Researcher: This site on a TfoX family protein from Hyphomicrobiales mixes methionines and aromatic rings with lysines and arginines. How does a nanobody cover the greasy side chains while accommodating the charged ones?

The target: MDDGTIELLREFCEPLGPVAFKRMFGGWGLMAEGRMFALVAGDVLHFKVDDESAGFYEARGLERFAYTTKGGRRTVMSYARAPEEVFDDPDAFAERAQAAIAAARRTALAAAEPRRRARRPAFPVE

The starting nanobody: QVQLQESGGGLVQPGGSLRLSCAASGTIISEHIFGWYRQAPGKERELVASIFSEVSIGYAESVEGRFTISRDNVKNTLYLQMNSLKPEDTAMYYCRDIETDSWGQGTQVTVSS

Predicted starting complex, target first:
């Protein structure tokens, strides 16, 4: 993804509050609230998804980022290709980015909570 | 809570090899984007190698062809194989879960005769 497109994404992120752009080899990570919510890999923007938000992407045929390991196992990451309209419509970008930030937040909160089933000798309280 | 523990550093002669390991908990190596960074005395921390997937790996120009990043999904461990080491590679090496901005404590690599 060229430098001009990255600068456009910086502009589109301004209404979202603080967003850090972390350069990596082969791409960029977009960070909010200490968590990555979007990534650019292979010149393609992807947004973080979870079970709650995945339906939007599935309904539009926007596949998650996936790859095959050397052992033949397919690994599916929790990032889905951004719809094309986000590049032409700042409000569409903000809507998808905010949903991605929320998905990253939900994922982090779930990881921090004790699991009810792992603590159920007698109906544990969360 | 993400916890990262590096190991495998040490003192080595020029031309030698070391393999660094980063054992992870609270995160899944195969589902997150990871990188190795290094910080030499008096310098800022720099990205050395990163991995999105088996087919999306990048290296700093100064180490390309000599260093190899890899991971073992069963052990949930990230590796950095460092070959043909040079004195310029002397630094504290850190692994990082880029998605959560989580860092290990680092392991020292010293290359000297």
């Amino acid at each position: 993804m060229d430098d001009g497109t990255i600068e456009l994404l910086r502009e589109f992120c301004e209404p979202l509050g603080p967003v850090a752009f972390k350069r990596m080899f082969g791409g960029w990570g977009l960070m909010a609230e200490g968590r990555m919510f979007a990534l650019v890999a292979g010149d393609v923007l992807h947004f973080k998804v979870d079970d709650e938000s995945a339906g939007f992407y599935e309904a539009r045929g926007l596949e998650r980022f996936a790859y095959t390991t050397k052992g033949g196992r397919r690994t599916v990451m929790s990032y889905a290709r951004a719809p094309e309209e986000v590049f032409d419509d700042p409000d569409a970008f903000a809507e998808r980015a905010q949903a991605a930030i929320a998905a990253a937040r939900r994922t982090a909160l779930a990881a921090a909570e004790p699991r009810r089933r792992a603590r159920r000798p007698a109906f544990p309280v969360e | 809570q993400v916890q990262l523990q590096e190991s495998g550093g040490g003192l080595v002669q020029p031309g030698g090899s070391l393999r660094l390991s980063c054992a992870a908990s609270g995160t899944i190596i195969s589902e997150h984007i990871f990188g190795w960074y290094r910080q030499a005395p008096g310098k800022e921390r720099e990205l050395v190698a990163s991995i999105f997937s088996e087919v999306s790996i990048g290296y700093a120009e100064s180490v390309e062809g000599r260093f190899t990043i890899s991971r073992d999904n069963v052990k949930n461990t990230l590796y950095l194989q460092m070959n043909s080491l040079k004195p310029e590679d002397t630094a504290m090496y850190y692994c990082r879960d880029i998605e959560t901005d989580s860092w290990g404590q680092g392991t020292q690599v010293t290359v000297s005769s």

Modeller: Every structure and outcome here comes from computation, with no affinity measured. Numbering is sequential along each chain, without an antibody scheme, and all mutations are in the nanobody. The starting design is the current lead, though the model cannot place it reliably on the target.

Researcher: What do E54→I and Y59→F's aliphatic counterpart, Y59→I, do together in CDR2?

Modeller: Predicted affinity falls. An acid and an aromatic ring both give way to branched hydrocarbon, but neither design docks convincingly, so contacts cannot say why.

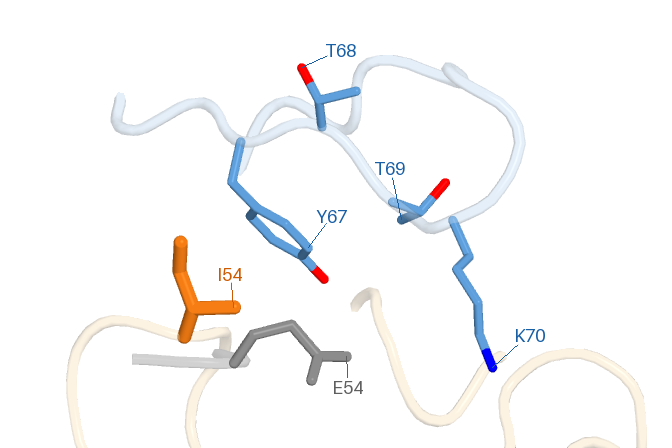
E54→I near target Y67, T68, T69 and K70, with the old side chain gray, the new one orange and target residues blue. Here and below, any dashes link polar atoms that lie close in one sampled model; the text counts only contacts that most of the models share.

Researcher: What about E54→Q with G58→M, also in CDR2?

Modeller: That mutant is a poorer predicted binder. It neutralizes a charge and puts a long side chain where there was none, and its placement remains uncertain.

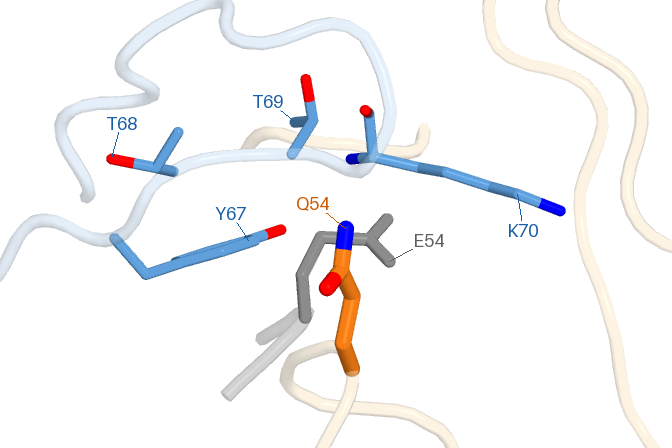
E54→Q beside target Y67, T68, T69 and K70.

Researcher: And R96→K with D101→S in CDR3?

Modeller: Predicted affinity is about the same. Exchanging one base for another and removing an acid yields no dependable pose, so the starting design stays.

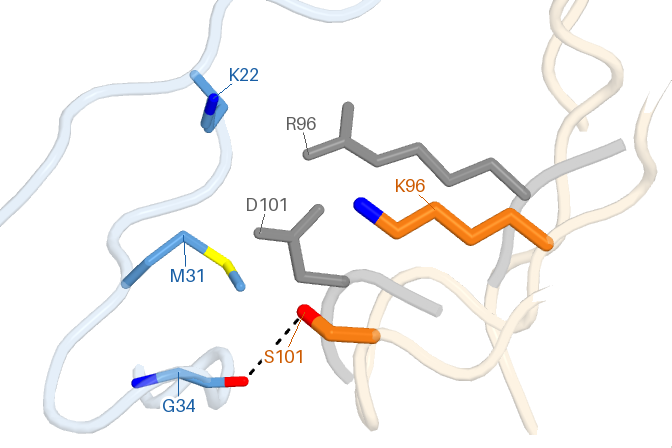
R96→K and D101→S with target K22, M31 and G34.

Researcher: How does E31→F in CDR1 fare alongside S53→Q in CDR2?

Modeller: The pair lowers predicted affinity. Both side chains grow, but with no reliable complex I cannot tell whether either is crowded.

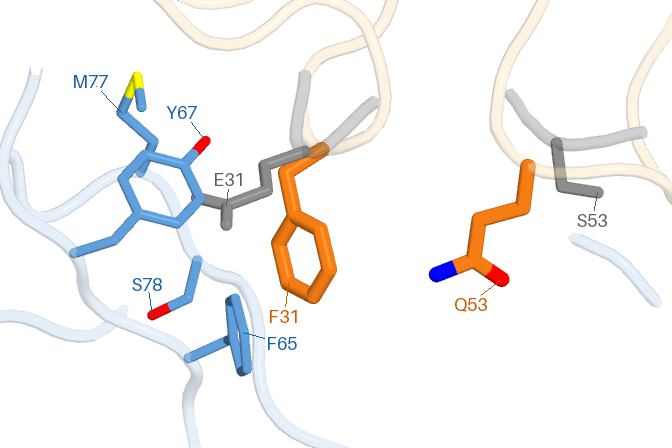
E31→F and S53→Q near target F65, Y67, M77 and S78, with the old binder laid onto the new pose.

Researcher: What happens with E99→I alone, in CDR3?

Modeller: Predicted affinity drops. As this is a single mutation, the position appears to prefer the acid to isoleucine, although there are no trustworthy contacts to explain that.

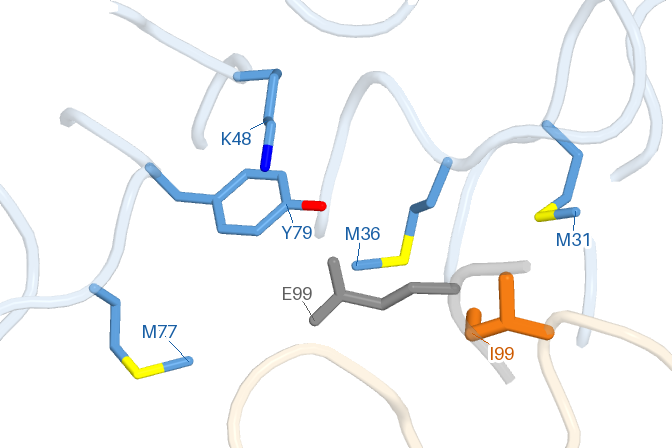
E99→I among target M31, M36, K48, M77 and Y79.

Researcher: Take S53→G with G58→L.

Modeller: This is a poorer predicted binder. Moving the glycine within CDR2 could alter how the loop bends, but the docking is too uncertain to support an explanation.

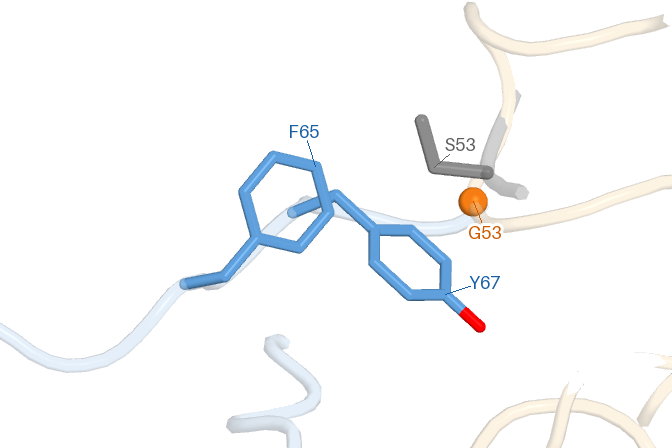
S53→G beside target F65 and Y67.

Researcher: What about E54→L with E99→I?

Modeller: Predicted affinity falls, and the pose is still unresolved. E99→I is unfavorable by itself, so this says little about leucine at 54.

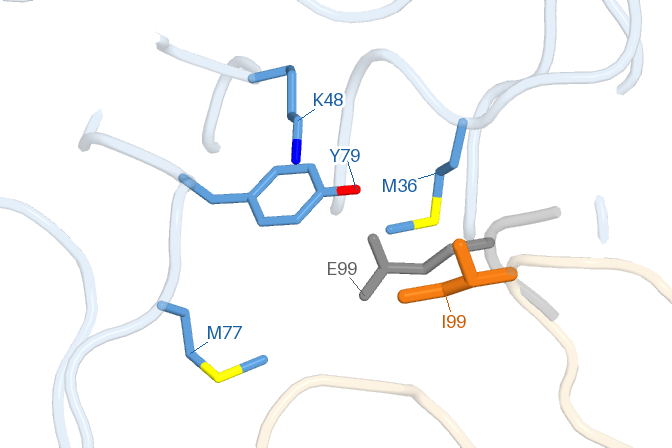
E99→I with target M36, K48, M77 and Y79.

Researcher: And F52→L with E54→D in CDR2?

Modeller: Predicted affinity rises, and a credible pose emerges. L52 rests against target L39, F65 and M77, a hydrophobic patch suited to leucine. D54 lies against target Y67 and hydrogen-bonds to the backbone of K70. Smaller side chains may let the loop sit closer, though I cannot divide the credit. Both mutations carry forward in the current lead.

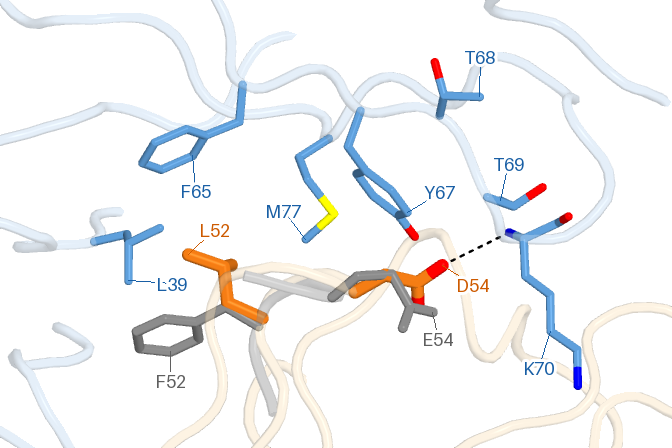
F52→L and E54→D with target L39, F65, Y67, K70 and M77.

Researcher: On that background, what does E99→Y do?

Modeller: Predicted affinity falls sharply. In the current lead, E99 forms a salt bridge with target K48, hydrogen-bonds to Y79, pairs backbone to backbone with M36, and packs against both M36 and Y79. With tyrosine, the model loses confidence in the pose. Given the isoleucine result, this spot seems to prefer an acid to a largely hydrophobic side chain.

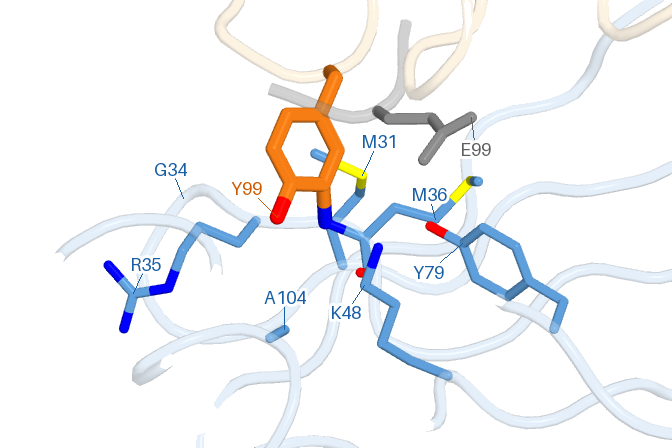
E99→Y near target R35, M36, K48 and Y79.

Researcher: How about S50→G in CDR2 with D101→E in CDR3?

Modeller: The mutant is a much poorer predicted binder and has no settled placement. S50 only grazes target F25, and D101 only brushes M31 and G34. Such faint contacts do not explain a loss this large.

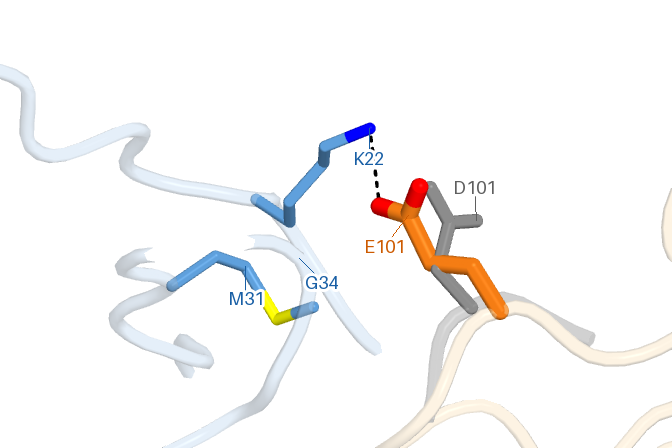
D101→E beside target K22, M31 and G34.

Researcher: What follows from G58→A with Y59→F?

Modeller: A steep fall in predicted affinity, with no dependable pose. Both original residues make only glancing contact with target F25, and the mutations merely add a methyl and remove a hydroxyl. The nanobody's own shape may depend on one of them, perhaps the glycine, but that is an inference.

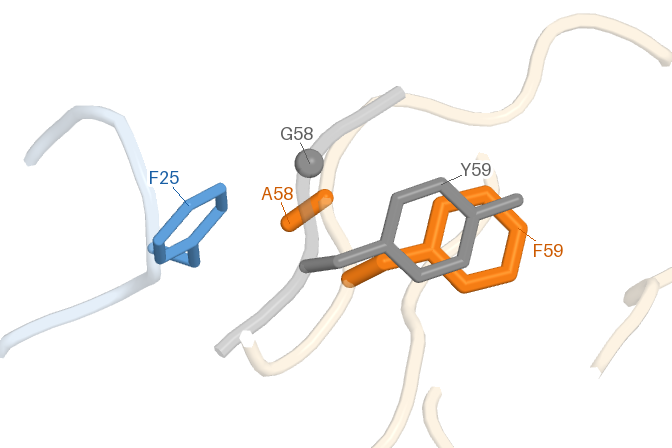
G58→A and Y59→F beside target F25.

Researcher: And G58→F with E99→Y?

Modeller: Again, predicted affinity is far lower and the docking becomes uncertain. G58 just skims target F25, whereas E99 engages M36, K48 and Y79. Since E99→Y alone causes a large loss, the phenylalanine cannot be judged separately.

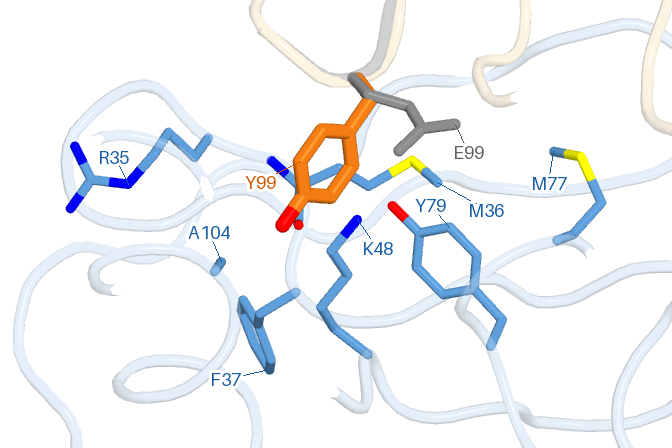
E99→Y near target M36, K48, M77 and Y79, with the mutant laid onto the earlier design's pose.

Researcher: What about S30→E in CDR1 with T100→S in CDR3?

Modeller: Predicted affinity holds roughly steady. E30 keeps the backbone hydrogen bond that S30 makes to target Y67, and adds a salt bridge to R73, a hydrogen bond to T75 and packing on T69. Either residue at 100 scarcely reaches target G34. The new polar contacts may only repay the cost of shedding water, or T100→S may offset them. Neither mutation is kept.

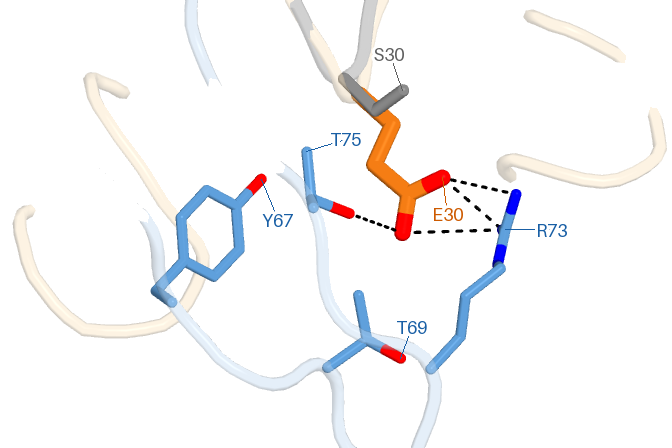
S30→E with target Y67, T69, R73 and T75.

Researcher: How do S56→M in CDR2 and D101→N in CDR3 fare?

Modeller: They make a far better predicted binder. S56 has no consistent partner, while M56 packs against target A41 and F65, plausibly extending the hydrophobic contact around L52. D101 lightly touches target M31 and G34, whereas neutral N101 leans on R35.

The pose also shifts. Nanobody E31 gains target T75, and nanobody I33 trades target M24, M36 and L39 for F25 and Y79. The gain therefore belongs to the pair and the rearrangement together. This mutant becomes the current lead.

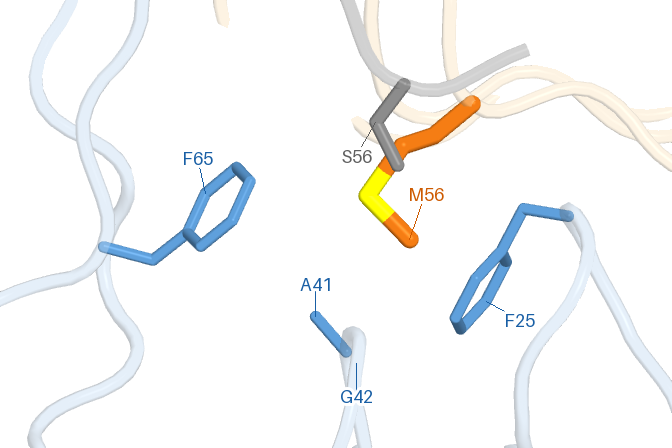
S56→M with target F25, A41, G42 and F65.

Researcher: What does H32→F in CDR1 do with D54→Y?

Modeller: Predicted affinity plunges, and the pose is no longer reliable. H32 has only marginal contact with target M77, while D54 packs on K70 and hydrogen-bonds to its backbone. A bulky ring may not fit where a short acid does, but H32→F could also be responsible.

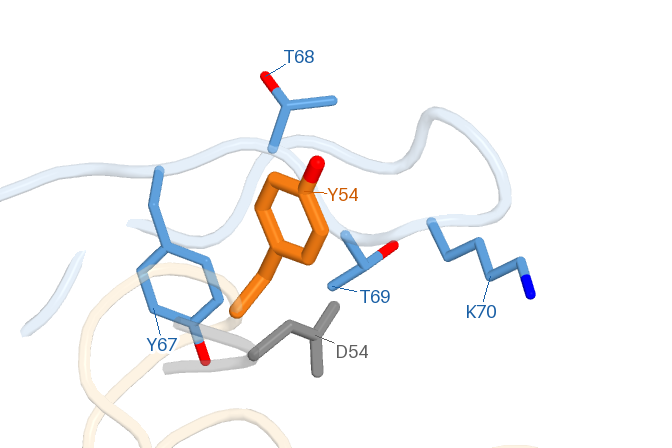
D54→Y beside target Y67, T68, T69 and K70.

Researcher: And E99→D alone?

Modeller: Predicted affinity rises. In the current lead, E99 makes a salt bridge with target K48 and packs on Y79. D99 gives up that bridge, keeps the packing and hydrogen-bonds to Y79. The shorter acid perhaps meets the tyrosine with less strain or less loss of flexibility. Isoleucine and tyrosine do poorly here, so a carboxylate seems useful even without the bridge. The mutation is kept.

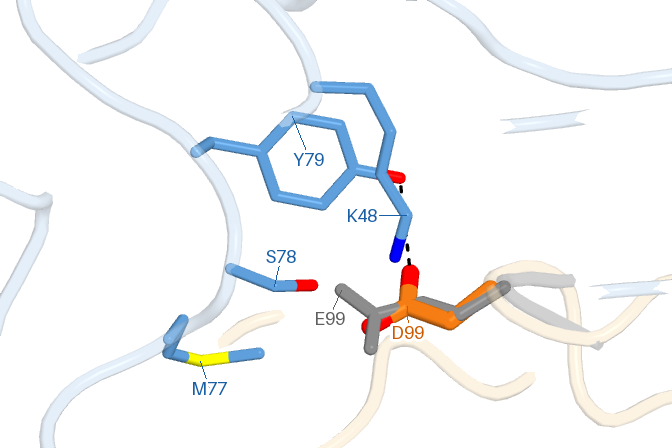
E99→D with target K48, M77, S78 and Y79.

Researcher: Which design comes out best overall?

Modeller: The one carrying F52→L, E54→D, S56→M, E99→D and D101→N. It is a far better predicted binder than the start, with a confidently modelled interface.

Its sequence: QVQLQESGGGLVQPGGSLRLSCAASGTIISEHIFGWYRQAPGKERELVASILSDVMIGYAESVEGRFTISRDNVKNTLYLQMNSLKPEDTAMYYCRDIDTNSWGQGTQVTVSS

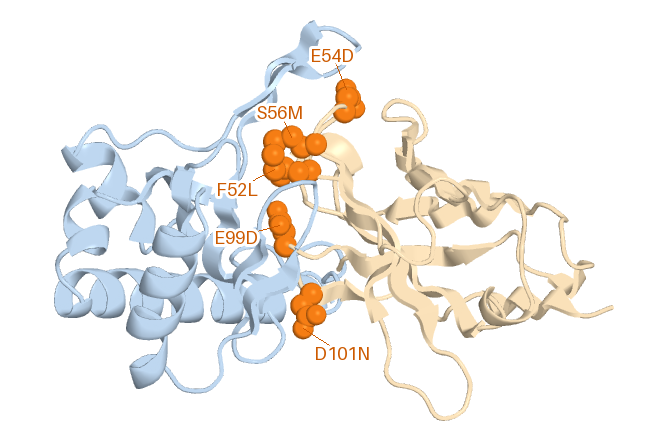
The whole final complex, with the target pale blue, the nanobody pale orange and side chains that differ from the start as orange spheres.

Researcher: So what does this target want from a binder?

Modeller: The predictions favor flexible or branched hydrophobic side chains over its methionines and aromatic rings. Nanobody L52 covers target F25 and F65, and M56 covers A41 and F65. Nanobody I33 meets target F25, M36 and Y79, I98 meets M24 and M36, and framework L47 also reaches M24.

Around that core, they favor short polar residues: aspartate at 54 for the target's K70 backbone, aspartate at 99 for Y79, and asparagine at 101 against R35. Only the preference at 99 is isolated by single mutations. Unchanged residues supply further hydrogen bonds, from nanobody S30 and R71 to target Y67, S50 to the F25 backbone, R96 to the G34 backbone, and V2 to A111 through their backbones.

The predictions disfavor isoleucine or tyrosine at 99. Mutants with a hydrophobic residue at 54 or any tested replacement for G58 also fare poorly, though each carries another mutation. An extra salt bridge is no guarantee of higher predicted affinity here, where hydrophobic coverage bordered by compact hydrogen-bonding side chains does best.